Client: The target is a nuclear transport factor 2 family protein: MPLSTQTKDQILTLLKKVETCARQGSFAGSEKIIAPDAVLFAPGIEQRGREQFSLKPLVFERSEVKGEGVIAWVSGECTSDGKPGRFSAVLRGTGHAWELVLLHIA

The starting antibody Fv, numbered sequentially along each chain, is: VH: EVQLVQSGAEVKKPGSSVKVSCKASGYTFSDYNISWVRQAPGQGLEWMGEIDIFLDFTYYAQKFQGRVTITADESTSTAYMELSSLRSEDTAVYYCARTNPPYGYIDYWGQGTLVTVSS VL: NFMLTQPHSVSESPGKTVTISCTRSSGSSIRGGFQWYQQRPGSAPTTVIYRSNERPSGVPDRFSGSIDSSSNSASLTISGLKTEDEADYYCQSFDYLHDTAVFGGGTKLTVL

Backbone model:
């Protein structure tokens, strides 16, 4: 079951909120969009658990959203701390809400 | 105590619009979504759409696309549903409902607002 | 796009057990879970089961839910039936293809 356009737009909006949290240096209040057991990988970085999340300023430049059922995955290009990079993300859904489970910045 | 209090009943003519309010209290408004569900007389429940207040993102059932607008005002902790181009089939009780975002289910319902569309 | 089919009505005596079925019409995975709502006459619905088998705080443990993947269905079971359980019961699941919450047609429970 492919994701609807509306759900893809919802996921892209969630990623914009992640950009805002990274830019502000705080993921306070992110319980709605980042799973408590979410994992972040970046060069030299492994953070396990939402409360440990600390990201450098991040912009998702190009994102391709796909999914099936309650799982979505996103891949694309980003700028991390002013440097071009690539990313992938996995999200888990309950129909009305989605939460980030994995973010990998390469 | 979580409460969702809706505006009062309305009588409308075909072709007009109605805007129903839903005032939330007892919790942090942006932590939950607000769904809108209607029930025509003697009929079952029908989902219309939902706003994610934290994301400022609204999505709609396809049936209502183009006729329904769902909004929220964080400063007053109030959600709104506006339905346009009303017809007699839109006569129903309209409910707002709080959706628990981690699990995607409704956990509290408003008292309902009867909207009657008649000539 | 799928439909949720419930029996129109069920009845049973106080103290007994009743089961209300909810069958999804499409071959889609049932993994999205099912919710159950109780609606007494003249009142707003209330949630009695979420995520197929979990109870919100305050819902008696005589209410239970289950799913059967082989028949693409969910069930609400009410044991120790009380006259106050007389209500309409709606199941609900999410249609990921059409991005909408789908409700069953409802079941009127009569306690005789």
């Amino acid at each position: 079951m492919p994701l609807s356009t509306q759900t893809k737009d919802q996921i892209l909006t969630l990623l914009k909120k992640v950009e805002t949290c990274a830019r502000q240096g705080s993921f306070a209040g992110s319980e709605k969009i980042i799973a408590p057991d979410a994992v972040l990988f970046a060069p030299g970085i492994e953070q396990r658990g939402r409360e440990q999340f600390s990201l450098k300023p991040l912009v998702f430049e190009r994102s391709e959203v796909k999914g099936e059922g309650v799982i979505a995955w996103v891949s694309g290009e980003c700028t991390s701390d002013g440097k071009p990079g690539r990313f992938s993300a996995v999200l888990r859904g309950t129909g009305h809400a989605w939460e980030l489970v994995l973010l990998h910045i390469a | 105590e979580v409460q969702l209090v809706q505006s009062g009943a309305e009588v409308k003519k075909p072709g007009s619009s109605v805007k129903v309010s839903c005032k939330a209290s007892g919790y942090t408004f942006s932590d939950y979504n607000i769904s809108w569900v209607r029930q025509a007389p003697g009929q079952g429940l029908e989902w219309m759409g939902e706003i994610d207040i934290f994301l400022d993102f609204t999505y709609y059932a396809q049936k209502f696309q183009g006729r329904v607008t769902i909004t929220a005002d964080e400063s007053t902790s109030t959600a709104y549903m506006e339905l346009s181009s009303l017809r007699s089939e839109d006569t129903a009780v309209y409910y707002c409902a709080r959706t628990n975002p981690p699990y995607g289910y409704i956990d509290y319902w408003g008292q309902g607002t009867l909207v009657t569309v008649s000539s | 796009n799928f439909m949720l089919t419930q029996p129109h009505s069920v009845s049973e005596s106080p103290g007994k057990t009743v089961t209300i079925s909810c069958t999804r019409s499409s071959g889609s995975s049932i993994r999205g879970g099912f919710q159950w709502y109780q609606q007494r006459p003249g009142s707003a619905p209330t949630t009695v089961i979420y995520r197929s088998n979990e109870r919100p705080s305050g819902v008696p443990d005589r209410f239970s839910g289950s799913i059967d993947s082989s028949s693409n269905s969910a069930s609400l079971t009410i044991s120790g039936l009380k006259t106050e359980d007389e209500a309409d019961y709606y199941c609900q699941s999410f249609d990921y293809l059409h991005d909408t919450a789908v409700f069953g047609g409802g079941t009127k429970l009569t306690v005789l």

Consultant: Every structure and binding outcome here is a computed prediction rather than a measurement.

Client: In the first trial, does heavy G104→Y / light F94→S disrupt association with the target?

Consultant: Yes, predicted association is severely disrupted, and the starting design remains the incumbent. Heavy G104 only grazes target T94 and H96, while light F94 rests against target G95 and H96. The variant cannot be placed reliably, so its contacts are unknown. Tyrosine may crowd that target loop, or serine may leave it unsupported.

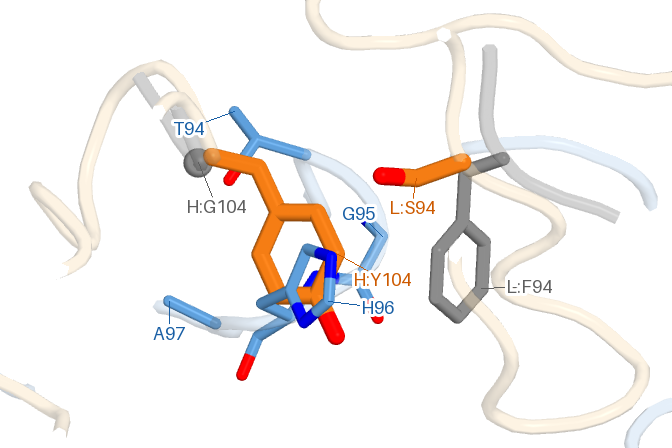
Heavy G104→Y / light F94→S is overlaid on the earlier pose, with old side chains gray, new ones orange, and target T94, G95, H96 and A97 blue. Here and below, any dashes link polar atoms that lie close in one sampled model; the text goes by what most predictions agree on, which may be fewer bonds.

Client: With heavy S30→P, would you call the result a stronger or weaker binder?

Consultant: Neither; predicted binding is comparable, so the incumbent stays. Serine and proline alike only brush target K32 from CDR-H1. Elsewhere, heavy Y59 gains a hydrogen bond to target Q10 while heavy F57 leaves target T13, among shifts that seem to balance out.

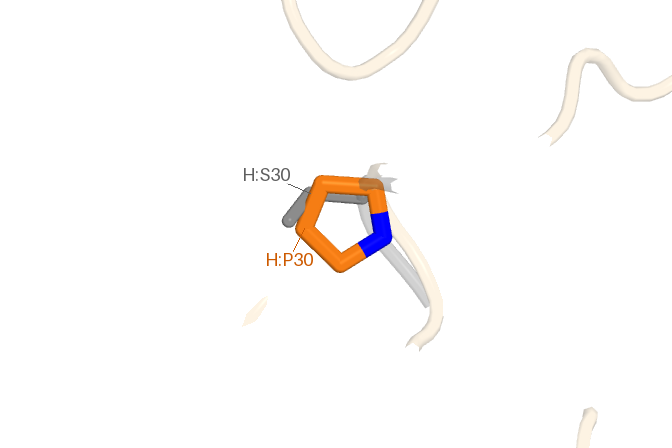
Heavy S30→P is shown, with no target residue near enough to draw.

Client: Predict the consequence of heavy S30→T / light D99→Q for target engagement.

Consultant: Probably much weaker engagement, so neither mutation is kept. Heavy S30 is peripheral, whereas light D99 in CDR-L3 hydrogen-bonds to target T7. The variant has no dependable pose. Since heavy position 30 tolerates proline, I suspect the longer glutamine fits poorly against the target helix, though the pair does not isolate it.

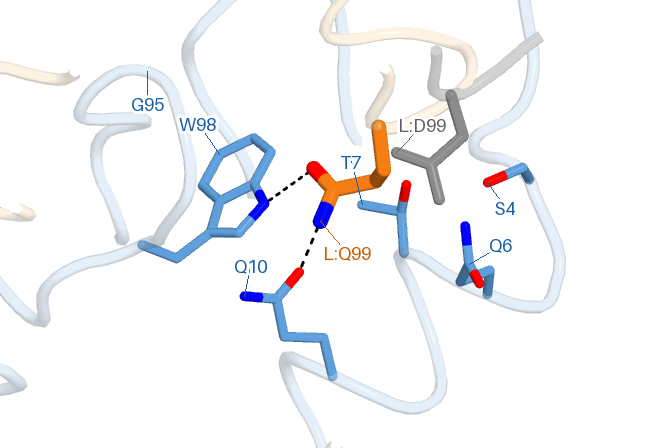
Light D99→Q is shown with target S4, Q6, T7, Q10, G95 and W98.

Client: Suppose heavy N33→D / light F94→Y were present. Would this be a poorer binder?

Consultant: Yes, it is predicted to be poorer, and the incumbent stands. Heavy N33 hydrogen-bonds to target K32, and light F94 lies against target G95 and H96. Aspartate could in principle pair with the lysine, but no trustworthy pose emerges to show it. Burying either the new charge or the tyrosine hydroxyl might be costly.

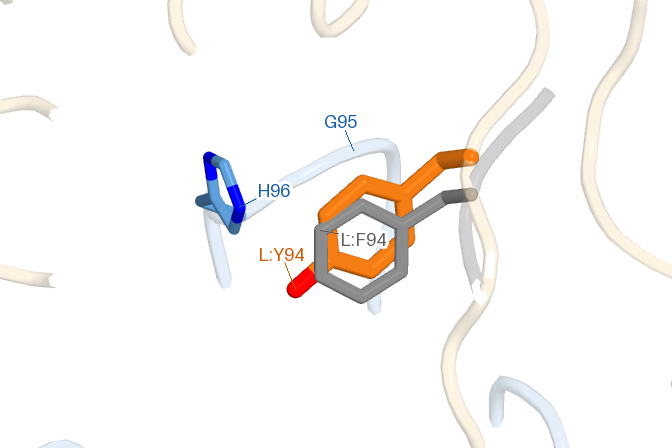
Light F94→Y is shown beside target G95 and H96.

Client: Label heavy Y32→W / light D99→N as gain, loss or neutral for binding.

Consultant: A large predicted loss, so it is dropped. Heavy Y32 hardly reaches target K32, and light D99 bonds to target T7. Asparagine keeps roughly the size of aspartate but changes its charge and hydrogen bonding, while tryptophan adds bulk. With the variant's placement uncertain, contacts cannot tell us which matters.

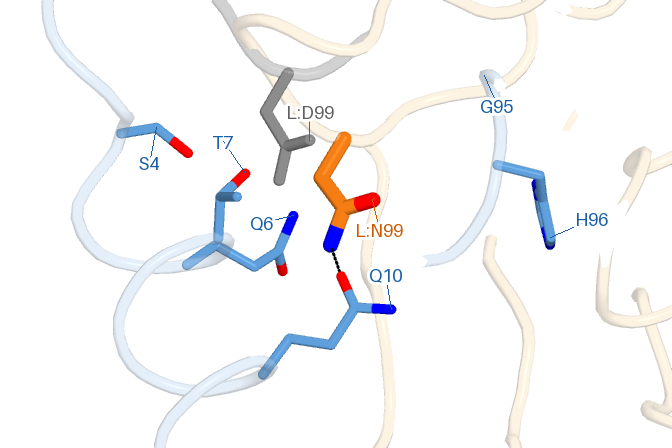
Light D99→N is shown with target S4, Q6, T7, Q10, G95 and H96.

Client: How would you describe the impact of heavy F54→Y / light F94→T on binding?

Consultant: Strongly negative, by prediction, and the incumbent holds. Heavy F54 in CDR-H2 lies against target K17, K32 and I33, whose aliphatic portions plausibly suit a nonpolar ring. One mutation adds a hydroxyl there, and the other removes the ring beside target G95 and H96. No reliable pose results, and either could be responsible.

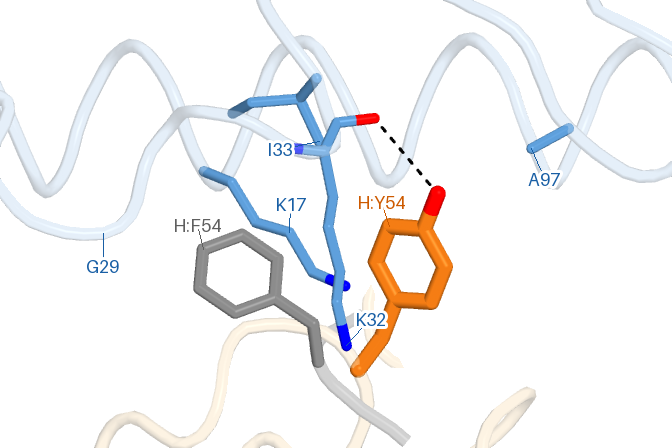
Heavy F54→Y is shown among target K17, G29, K32, I33 and A97.

Client: Does light A101→T disrupt association with the target?

Consultant: No, predicted association is promoted, and this becomes the incumbent. Both residues only skim target H96, so direct contact does not explain it. Elsewhere, heavy D52 and Y59 gain hydrogen bonds to target Q10, while some contacts lapse, including the heavy F54 backbone bond to target K17. Threonine may subtly change how the loops sit.

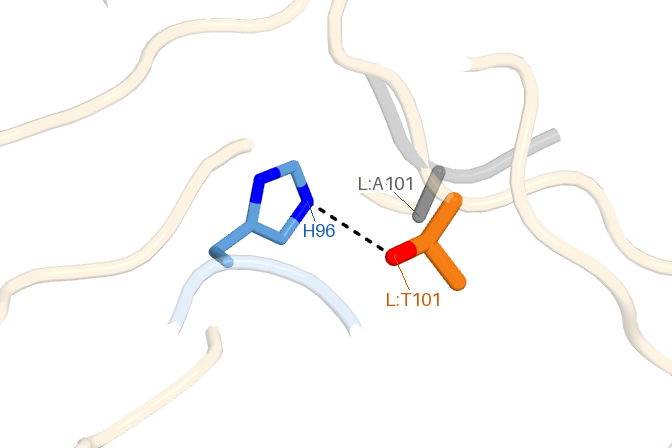
Light A101→T is shown near target H96.

Client: If light F94→V were made, would the binder be stronger or weaker?

Consultant: Far weaker in the prediction, so phenylalanine stays. Its ring covers target G95 and H96, and with valine the complex has no convincing arrangement. This trial isolates the position, suggesting that a small hydrophobic group cannot replace the broad ring. The earlier losses involving light F94 may partly reflect the same sensitivity.

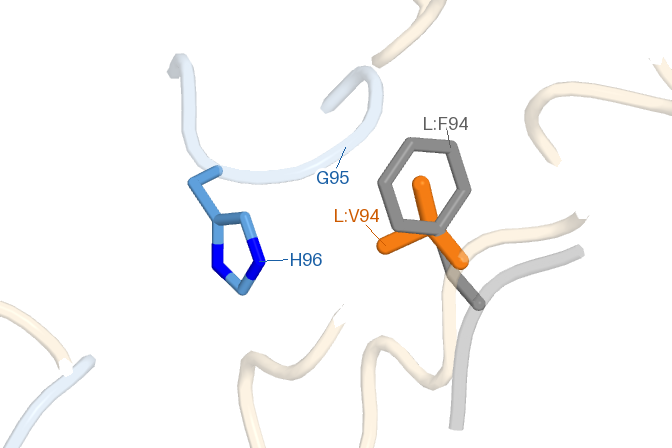
Light F94→V is overlaid on the earlier pose beside target G95 and H96.

Client: Predict what heavy T58→A / light T101→S does to engagement.

Consultant: Probably no change, and the incumbent keeps both threonines. Heavy position 58 gives up a marginal contact with target Q6, and light S101 still grazes target H96. Heavy Y59 regains hydrogen bonds to target H96 as the heavy D52 and Y59 bonds to target Q10 disappear, apparently an even trade.

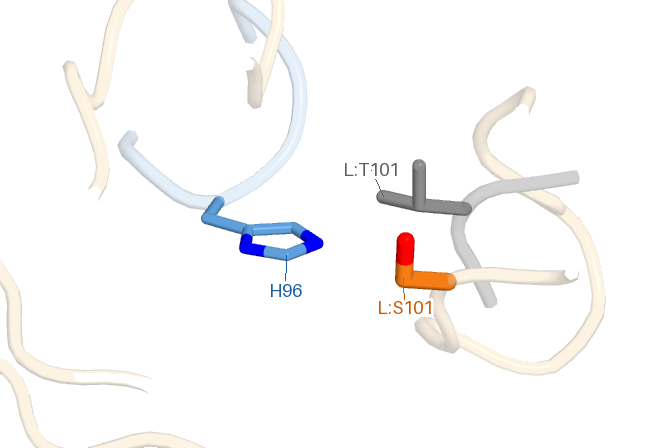
Light T101→S is shown near target H96.

Client: Suppose heavy D52→N / light T100→S were present. Would binding be poorer?

Consultant: No, it is predicted to be about as good, leaving the incumbent in place. Heavy position 52 loses its salt bridge to target K32 and its hydrogen bond to target Q10, and heavy N33 also releases that lysine. Light position 100 loses only a faint touch on target H96. These polar links may add little, perhaps because water competes for them.

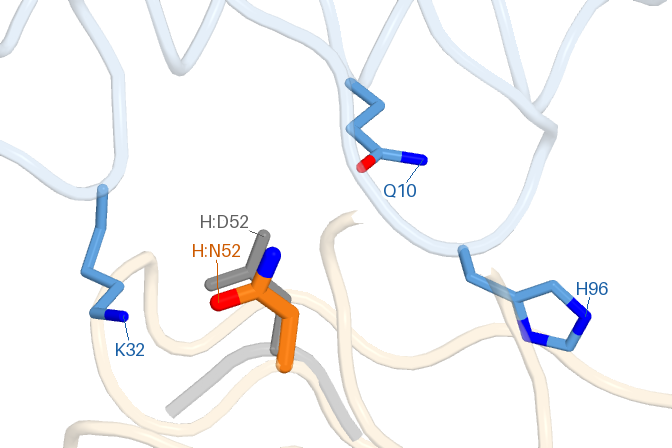
Heavy D52→N is shown with target Q10, K32 and H96.

Client: Is heavy D31→S / light D99→S a gain, a loss or neutral?

Consultant: A large predicted gain, and both mutations enter the incumbent. Heavy position 31 remains at the fringe of target K32. Light D99 hydrogen-bonds to target S4 and T7 in the outgoing design. Light S99 instead nestles against target T7, bonds through its side chain to target T7 and Q10, and through its backbone to target Q6 and T7.

A small hydroxyl side chain may let CDR-L3 approach the helix more closely than aspartate, asparagine or glutamine can. The contacts point to the light mutation, but both remove a negative charge and neither is tested alone.

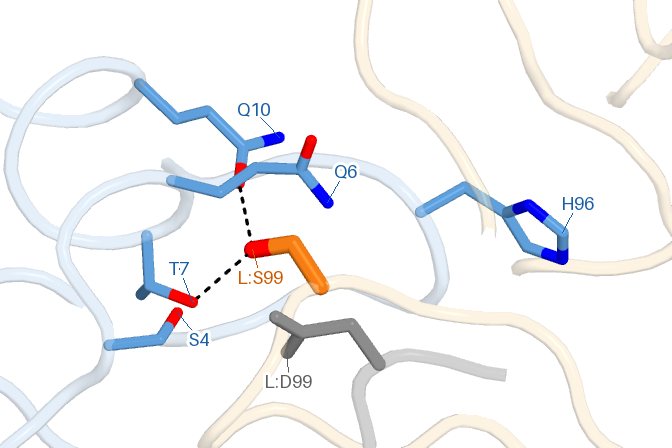
Light D99→S is shown with target S4, Q6, T7, Q10 and H96.

Client: What impact would heavy P101→I / light L97→S have?

Consultant: Negligible, most likely, so the incumbent is unchanged. Isoleucine leans on target K32 as proline does. Light S97 loses the leucine's packing against target L3 but preserves the backbone hydrogen bonds to target S4 and T7, which suggests that the main chain does the useful work there.

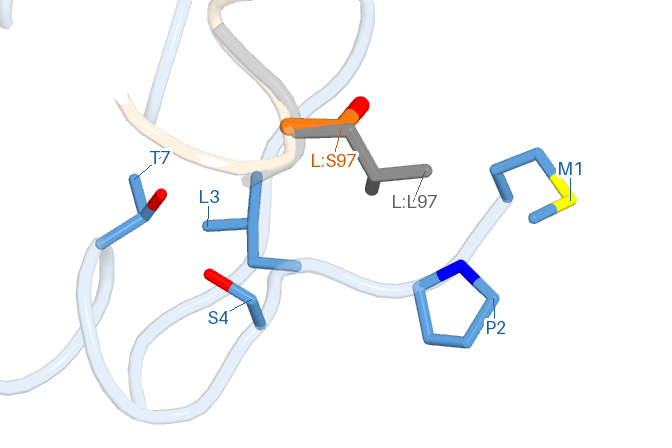
Light L97→S is shown with target M1, P2, L3, S4 and T7.

Client: Does heavy T99→V / light R31→S disrupt association?

Consultant: No, modelled association improves, and the pair is carried forward. Heavy V99 in CDR-H3 sits against target H96 as threonine does, with a methyl replacing the hydroxyl. In CDR-L1, light position 31 moves its contact from target V70 to G69. Heavy F54 also reaches target G29, while heavy N33 loses a bond to the target H96 backbone. A less polar neighbor for the histidine could help, as could shedding a long, charged arginine; the credit cannot be divided.

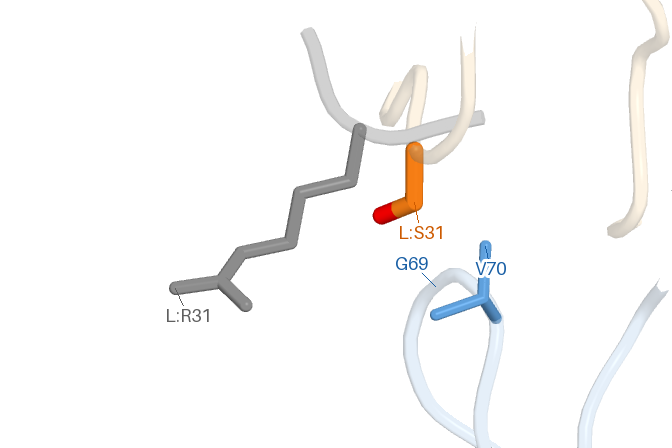
Light R31→S is shown beside target G69 and V70.

Client: With light L97→S alone, would you call the binder stronger or weaker?

Consultant: Neither; computed binding is comparable, and leucine stays. Again the packing on target L3 goes while the backbone bonds to target S4 and T7 persist. Light H98 also picks up contacts with those two residues, possibly compensating. The leucine side chain appears dispensable.

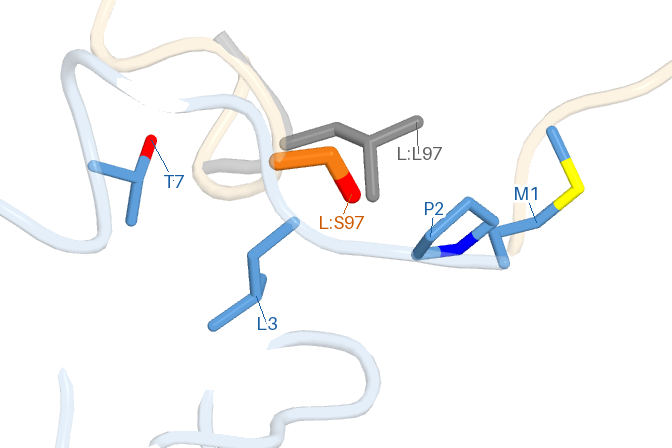
Light L97→S is shown with target M1, P2, L3 and T7.

Client: Predict the consequence of light F94→V / light Y96→S for engagement.

Consultant: Probably weaker engagement, so the incumbent keeps both rings. Light V94 still meets target G95 and H96. Light Y96, however, spans target G69, V70, G93, G95 and W98, and hydrogen-bonds to target T7 and the G95 backbone, whereas serine retains only the packing on target W98. Losing that coverage is a plausible cost, but the valine mutation is already unfavorable alone in an earlier design, so the serine's share is unknown.

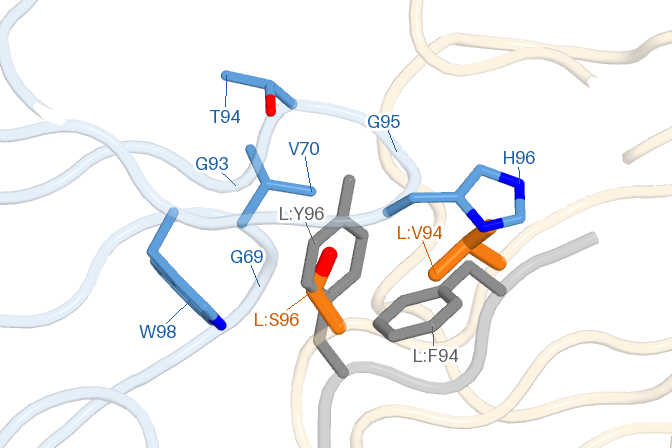
Light F94→V / light Y96→S is shown with target G69, V70, G93, T94, G95, H96 and W98.

Client: Suppose heavy P101→S / heavy G104→Y were present. Would this become a poorer binder?

Consultant: Yes, a poorer one is predicted, and neither mutation is adopted. Serine hardly reaches target K32, against which proline packs. Tyrosine turns the glycine's glancing approach to target T94, G95 and H96 into real packing, yet the design still suffers. CDR-H3 may depend on the backbone shapes that proline and glycine favor.

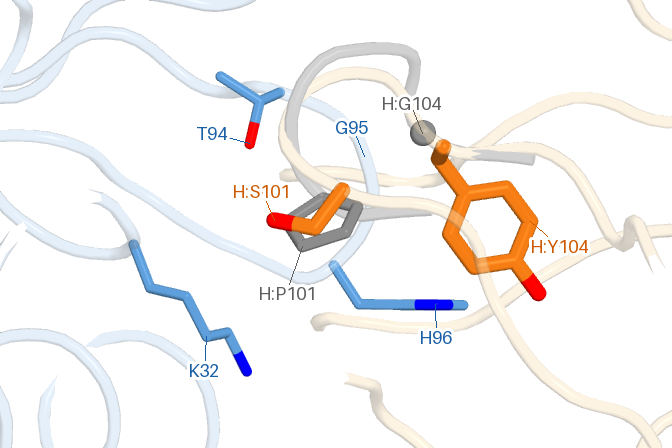
Heavy P101→S / heavy G104→Y is shown with target K32, T94, G95 and H96.

Client: Label heavy G104→Y / light H98→Q as gain, loss or neutral.

Consultant: A predicted loss, so the incumbent remains. Light Q98 keeps the histidine's backbone bond to target Q6. Heavy Y104 presses on target T94 and G95, which glycine only skims, while the unmutated heavy P101 loses its packing on target K32. The tyrosine may displace CDR-H3. Every variant carrying it fares worse, though it never appears alone.

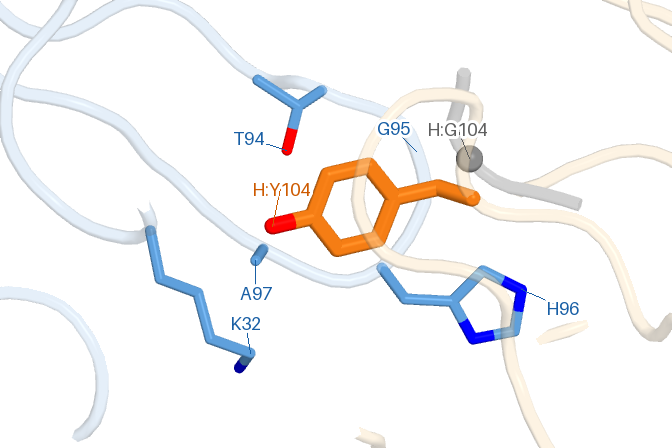
Heavy G104→Y is shown with target K32, T94, G95, H96 and A97.

Client: Which design is best overall?

Consultant: The one carrying heavy D31→S / heavy T99→V / light R31→S / light D99→S / light A101→T. It has a confidently modelled interface and is predicted to bind far better than the start: VH: EVQLVQSGAEVKKPGSSVKVSCKASGYTFSSYNISWVRQAPGQGLEWMGEIDIFLDFTYYAQKFQGRVTITADESTSTAYMELSSLRSEDTAVYYCARVNPPYGYIDYWGQGTLVTVSS VL: NFMLTQPHSVSESPGKTVTISCTRSSGSSISGGFQWYQQRPGSAPTTVIYRSNERPSGVPDRFSGSIDSSSNSASLTISGLKTEDEADYYCQSFDYLHSTTVFGGGTKLTVL

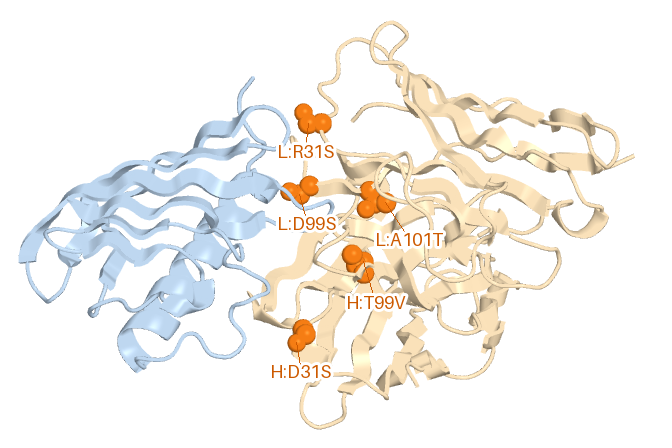
The whole final complex is shown with the target pale blue, the binder pale orange, and side chains that differ from the start as orange spheres.

Client: What does this target want from a binder?

Consultant: The predictions favor aromatic cover for the target loop around G95 and H96, from light F94 and Y96, with the firmest evidence for the phenylalanine. Heavy E50 hydrogen-bonds to that histidine, and heavy V99 offers it a compact nonpolar neighbor. At target Q6, T7 and Q10, they favor a close CDR-L3 backbone with a small polar serine at light position 99. Threonine beats alanine at light position 101, where serine seems comparable. Serine at position 31 of each chain accompanies gains, though only in paired mutations.

Heavy F54, L55 and F57 supply hydrophobic packing along the target helix from D9 to K17 and around I33, although their individual contributions are untested. The salt bridge to target K32 and the light L97 side chain look negotiable.

The predictions argue against replacing light F94 and, less directly, against amide side chains at light position 99 or a bulky ring in place of heavy G104. They appear to favor loops that fit closely over side chains that merely add contact.